Substitutions in a minibinder against a cellobiose-specific PTS IIA component

The starting design was a helical minibinder of 78 residues, modelled against the cellobiose-specific IIA component of a phosphotransferase system (PTS) from Erysipelotrichaceae.

Target sequence: MNEVDLTQKIEQRLLMIVAHAGDANAKVFDAIDEYESGDTERAYAILDEAQKELLIAHRSQYELMNEEAQGEEIVPSILMIHAMDICMNAANSIQYTKRLIALLETKK

Starting binder sequence: MSEKIKKLLIDLLALPDPSEEEFANAMKELFEIADEELANAKSEEEKDKIKQLKLWALSVIMFLQQYFALEREEKNSQ

Predicted complex (target, then binder):
């Protein structure tokens, strides 16, 4: 496999990671909408779905970095940085929203 | 890519469950390596490469820090 083919496969894996993390983050907004409509149980169910989607992306990113480290082919890329940032953002978004909803529930 | 920065990341990725202290030490070591290499750089192209490696390596360390924190929380919730 030449370097161009390997680079394209890594980029496709990174794009899938970004898509999963982005989908997880989008679910957070769906959960907020459900909470605002009064369906707290549904809001938490959506956040659980978002967490599961995020963990797929998170673990896939970790596996990719470990594979690159083992092959001594760990190299900087903008797409790699973007994928890590999107994963971290989605994780924070889920955690903050869960805590915010829980706080709002105690003040009712 | 700087061989010292590459080695730092490979060693960090080889740890099965790095502590917060190990992540802090990795960040400190990264900045020390990058500062030394920037001081010795002979061209703007070499400086730009070192800056890019520094940013990338920092992002890797930060991602791993969050990854292991979330994995610990997932295990504790079982």
């Amino acid at each position: 496999m030449n370097e161009v083919d390997l680079t394209q496969k890594i980029e496709q894996r990174l794009l899938m990671i970004v898509a999963h993390a982005g989908d997880a983050n989008a679910k957070v907004f769906d959960a907020i909408d459900e909470y605002e409509s009064g369906d707290t149980e549904r809001a938490y169910a959506i956040l659980d779905e978002a967490q599961k989607e995020l963990l797929i992306a998170h673990r896939s990113q970790y596996e990719l970095m470990n594979e690159e480290a083992q092959g001594e082919e760990i190299v900087p890329s903008i797409l790699m940085i973007h994928a890590m940032d999107i994963c971290m953002n989605a994780a924070n978004s889920i955690q903050y929203t869960k805590r915010l909803i829980a706080l709002l529930e105690t003040k009712k | 890519m700087s061989e010292k920065i590459k080695k730092l990341l490979i060693d960090l990725l080889a740890l099965p469950d790095p502590s917060e202290e190990e992540f802090a030490n990795a960040m400190k070591e990264l900045f020390e390596i990058a500062d030394e290499e920037l001081a010795n750089a002979k061209s703007e192209e070499e400086k730009d490469k070192i800056k890019q490696l520094k940013l990338w390596a920092l992002s890797v360390i930060m991602f791993l820090q969050q990854y292991f924190a979330l994995e610990r929380e997932e295990k504790n919730s079982q």

The binder's third helix lay across a helical face of the target that included H58, Y62, M65, M84 and M88, and reached the target loop around I74 and P76. Its first helix sat alongside, against target Y62, M65, N66 and A69. All structures and binding effects described here were computed, not measured. Each step made one substitution in the current lead, initially the starting design.

The first step was L55M, at a third-helix position with no steady target contact. It was predicted to be tolerated, with no gain, and the lead stayed as it was. Methionine also made no lasting contact, which probably explains the indifference.

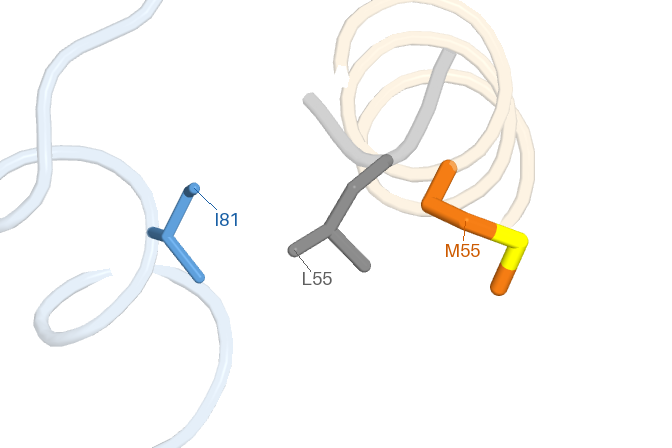
Binder L55M near target I81, with the old side chain in gray, the new one in orange and target residues in blue. Each close-up shows one of several predicted models, with close polar atoms joined by dashes; a bond that most other predictions lack is treated as absent in the text.

L64F replaced a third-helix leucine that rested against target Y62 and M65. The model made this variant far less likely to bind. It could not be placed reliably on the target; the ring may have been too bulky for the space.

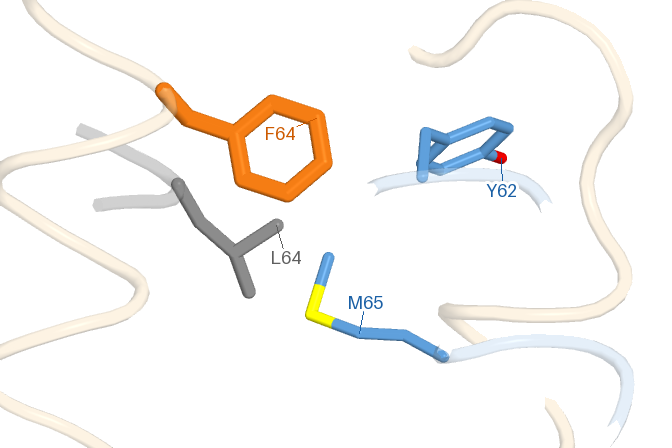
Binder L64F with target Y62 and M65.

S59I changed a third-helix serine that only grazed target M84. This was predicted to be damaging. No dependable binding geometry emerged, so the cause was uncertain, although a branched, purely nonpolar side chain may suit this spot poorly.

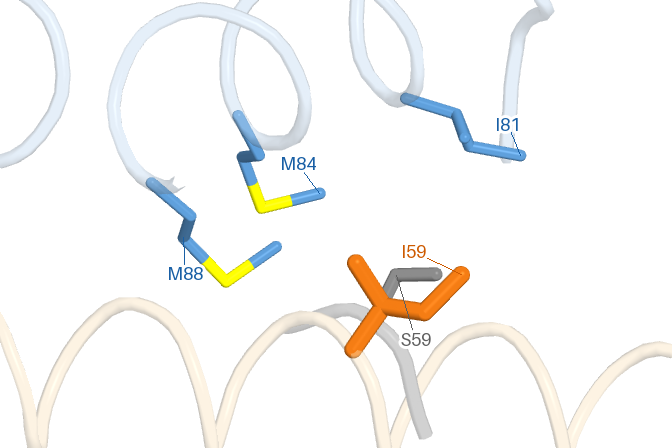
Binder S59I with target I81, M84 and M88.

Q66L, further along that helix, replaced a glutamine that lay against target H58 and M88 and hydrogen-bonded to N92 and the M88 backbone. Binding became less likely, by the model, and the complex was poorly defined. Leucine's side chain cannot form hydrogen bonds, a plausible reason for the loss.

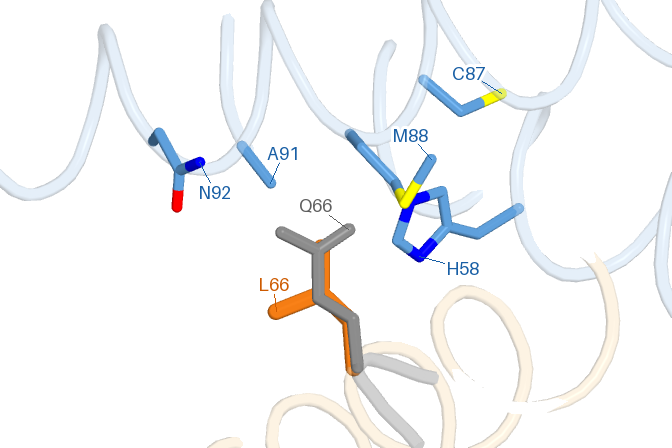
Binder Q66L with target H58, M88 and N92.

L55I returned to the binder leucine that lacked a steady partner. The prediction was essentially unchanged. Isoleucine engaged the target no more than methionine had, and the starting design remained the current lead.

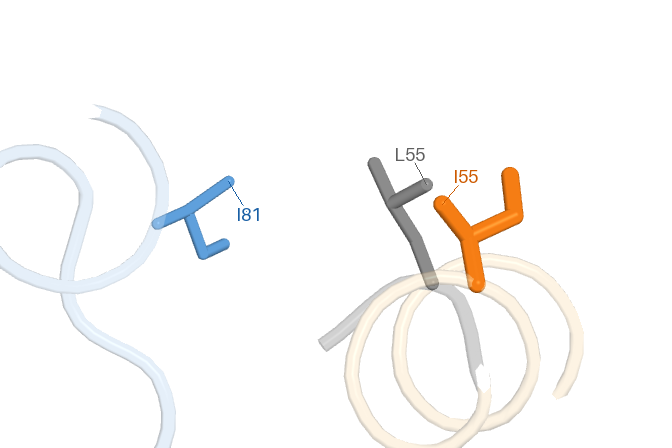
Binder L55I near target I81.

On the first helix, L13D altered a leucine nestled against target Y62, M65 and N66. It was predicted to be severely damaging. The model found no convincing placement, perhaps because a short, charged side chain is costly to bury against tyrosine and methionine.

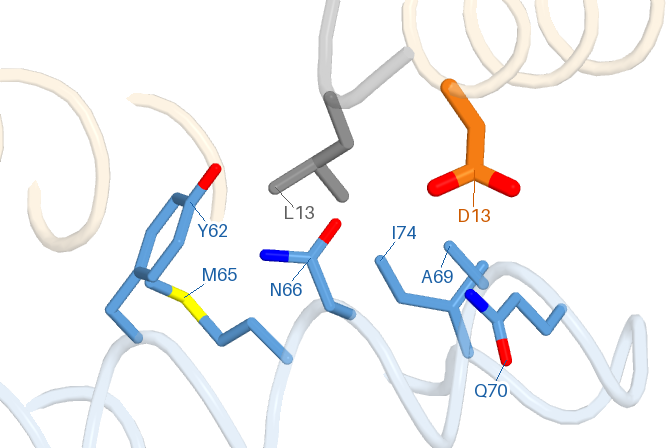
Binder L13D, overlaid on the earlier design's pose, with target Y62, M65, N66 and A69.

S59K revisited the serine that grazed target M84. This was predicted to be advantageous, and the variant became the current lead. Lysine ran along target I81, M84 and M88 and formed a salt bridge with D85. Its flexible carbon chain probably covered the nonpolar surface while delivering a charge to the aspartate, a combination isoleucine could not offer. Elsewhere, binder I10 and Q66 picked up target E72 and A91, respectively, while binder L53 left target P76.

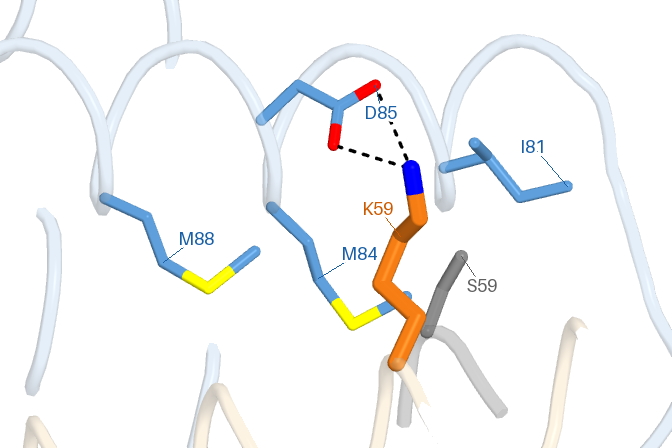
Binder S59K with target I81, M84, D85 and M88.

E73L changed a glutamate late in the third helix that brushed target Q51 and Q95. By the model, the variant was less likely to bind. Leucine kept only a glancing contact with Q95. Such faint contacts explain little, though this polar edge may favor a polar residue.

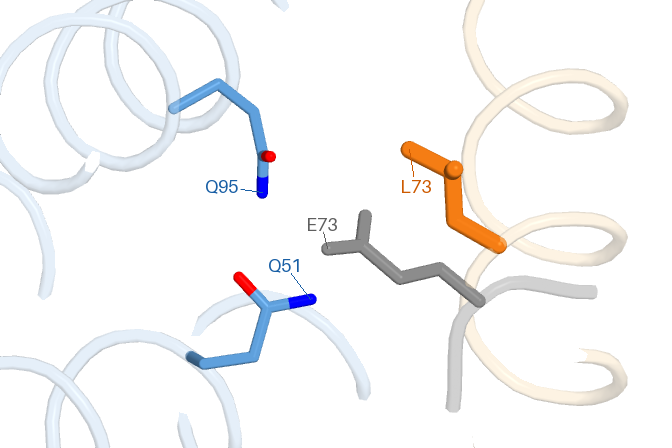
Binder E73L with target Q51 and Q95.

W56F replaced the third-helix tryptophan that leaned on target I74, V75, P76 and I81. Binding was predicted to be more likely, and the substitution joined S59K in the current lead. Phenylalanine gave up V75 but added target M80 and M84, and binder M1 gained contact with target P76. The smaller ring seemed to fit better between the target's loop and helix.

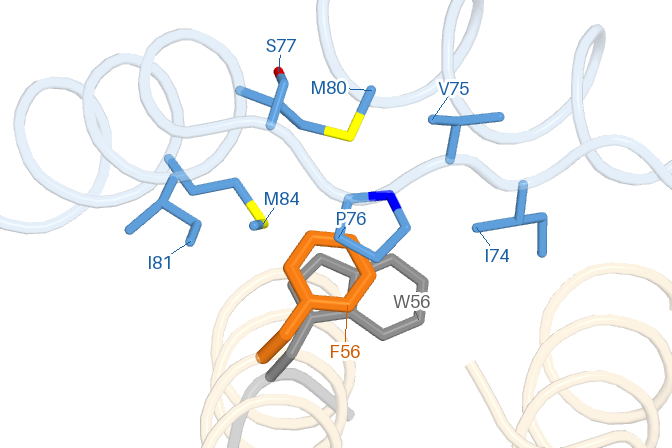
Binder W56F with target I74, V75, P76, M80, I81 and M84.

F63Q altered the middle of the third helix, where phenylalanine sat among target H58, Q61, Y62, M65, M84, C87 and M88. It was predicted to be highly damaging. Glutamine retained only Q61 and M84, suggesting that a smaller, polar side chain could not fill this largely hydrophobic pocket.

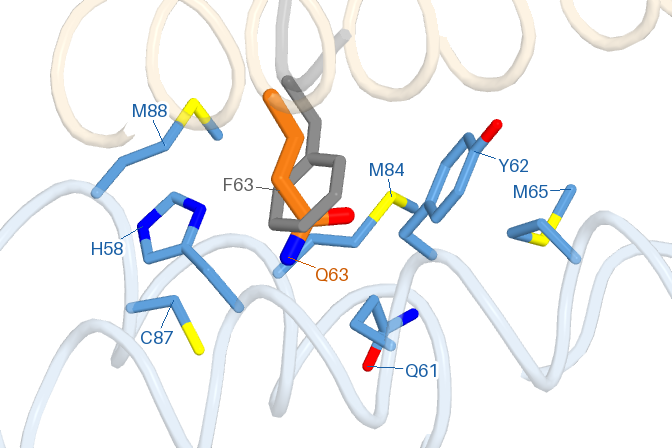
Binder F63Q with target H58, Q61, Y62, M65, M84, C87 and M88.

Q66R replaced the glutamine that now hydrogen-bonded to target H58, N92 and the M88 backbone. It was tolerated in the prediction, but did not displace the lead. Arginine lay against target H58 and A91 and bonded to N92, Q95 and the A91 backbone. Taken with Q66L, this suggested that hydrogen bonding mattered here more than the exact partners.

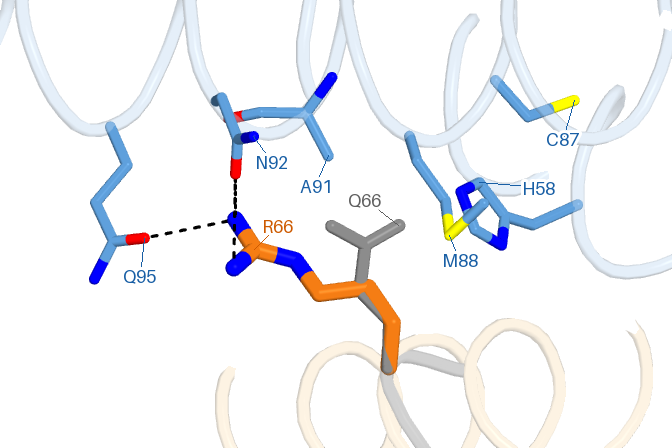
Binder Q66R with target H58, M88, A91, N92 and Q95.

F63G removed the ring from the pocket lined by target Y62, M65, M84 and their neighbors. The variant was far less likely to bind, by the model, and had no reliable docked arrangement. Glycine presumably left the pocket empty and may also have loosened the helix.

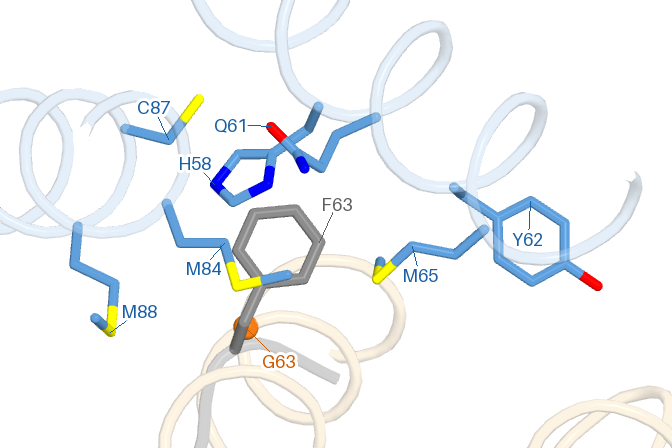
Binder F63G with target H58, Y62, M65, M84 and M88.

E71L exchanged a third-helix glutamate that formed a salt bridge with target R59. The predicted effect was neutral, and the lead was unchanged. Leucine only skimmed target L55 and R59, and binder Q66 stopped packing against target H58. The bridge apparently contributed little, as is common where water competes for surface charges.

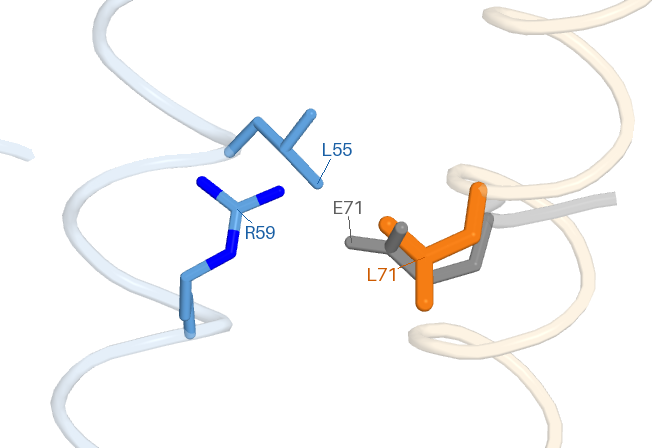
Binder E71L with target L55 and R59.

L64E put a carboxylate in place of the leucine against target Y62 and M65. This was predicted to be strongly damaging. Glutamate kept Y62 but lost M65, and binder M1, L13 and V60 came away from target P76, A69 and M84, respectively. A charge probably sat badly on this nonpolar patch, and new contacts from binder Y67 and L70 did not compensate.

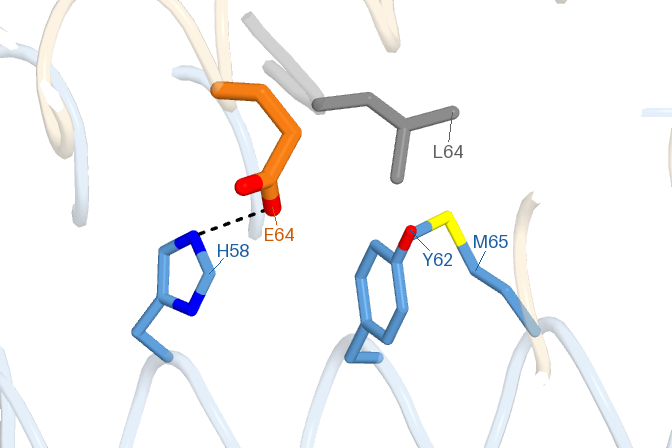
Binder L64E with target H58, Y62 and M65.

L64I swapped the same leucine, on target Y62 and M65, for its isomer. The model found it tolerated, without advantage, so the lead stood. Isoleucine touched both residues only lightly. Compared with phenylalanine and glutamate, this implied that moderate size and nonpolar character counted for more than close packing.

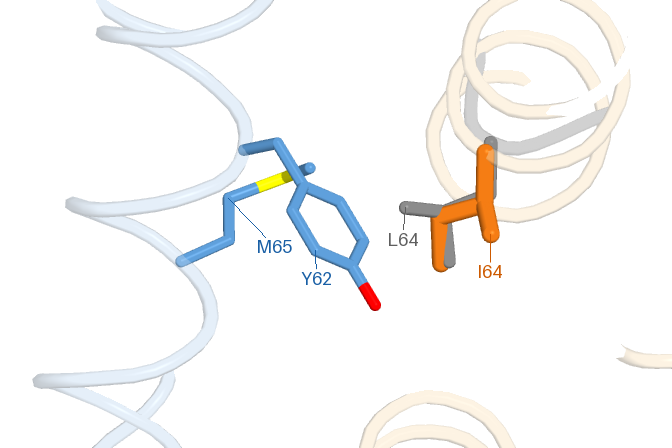
Binder L64I with target Y62 and M65.

L13Y changed the first-helix leucine, which in the current lead contacted target M65 and A69 and made a backbone hydrogen bond to N66. It was predicted to be damaging. Tyrosine lay against target Y62, M65 and N66 but lacked the A69 contact and the hydrogen bond, and binder M1 lost target P76. The larger ring may have nudged the first helix out of position.

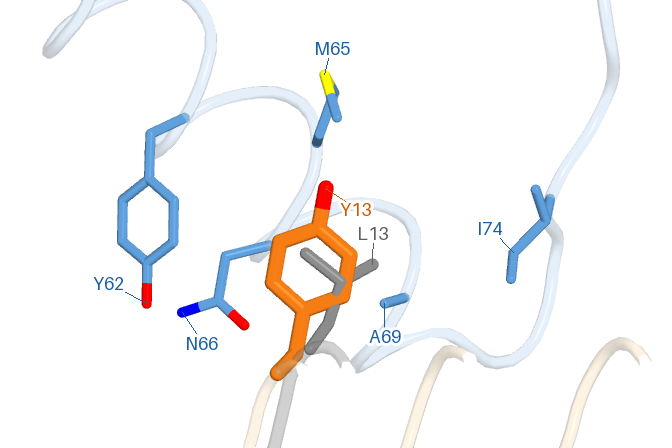
Binder L13Y with target Y62, M65, N66 and A69.

F68G removed a third-helix ring that rested on target Y62. By the model, binding was about as likely as before, and the substitution was not carried forward. Glycine made no steady contact, while binder E73 gained a hydrogen bond to target Q51 and binder L13 lost its bond to target N66. The ring was probably peripheral, since other binder residues also covered Y62.

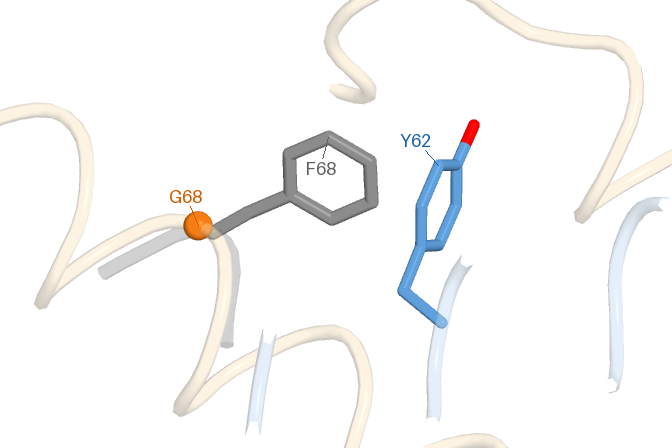
Binder F68G with target Y62.

Q52F changed a glutamine early in the third helix that had no steady target contact. It was predicted to be advantageous and entered the current lead. Phenylalanine settled against target P76, S77, I78 and I81, while binder L53 regained target P76 and binder L55 reached target I81. The wider hydrophobic patch probably outweighed the loss of the backbone hydrogen bond between binder L13 and target N66.

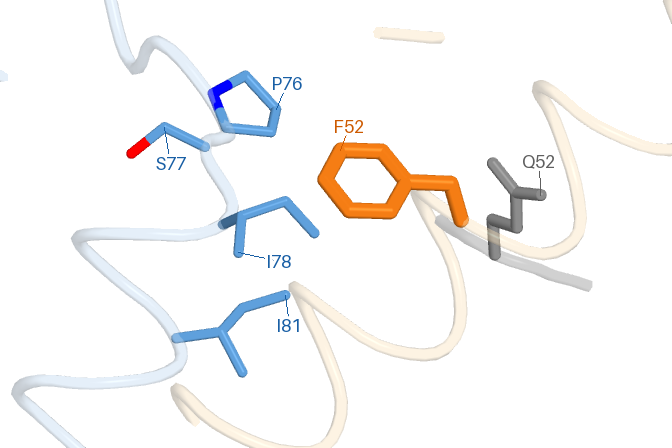
Binder Q52F with target P76, S77, I78 and I81.

The best design overall was Q52F+W56F+S59K. Its interface was confidently modelled, and it was predicted to be far more likely to bind than the starting design.

Final binder sequence: MSEKIKKLLIDLLALPDPSEEEFANAMKELFEIADEELANAKSEEEKDKIKFLKLFALKVIMFLQQYFALEREEKNSQ

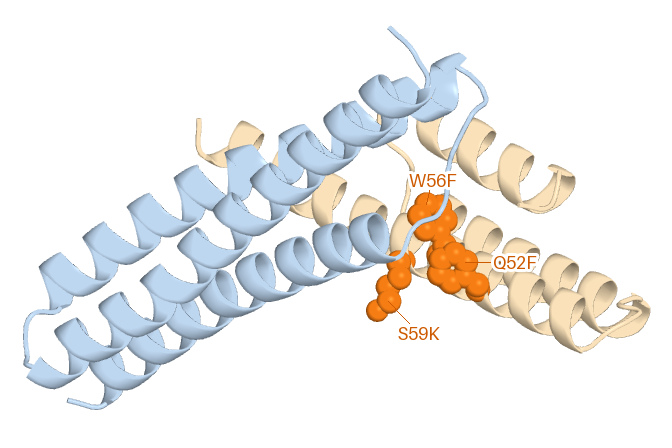
The whole final complex, with the target in pale blue, the binder in pale orange and the side chains of Q52F+W56F+S59K as orange spheres.

For this target, the predictions favored a helix anchored by binder F63 in the pocket around target Y62, M65, M84 and M88. They also favored phenylalanines at binder positions 52 and 56, against target P76 and I81, and a lysine at 59 that crossed nonpolar surface to reach target D85. Binder position 13 did best with leucine, 64 with leucine or isoleucine, and 66 with a hydrogen-bonding glutamine or arginine. Binder positions 55, 68 and 71 accepted the substitutions tried. The changes to avoid, by the model, were loss of the ring at binder position 63, acidic or aromatic residues at 13 and 64, and branched aliphatic residues in place of the polar ones at 59, 66 and 73.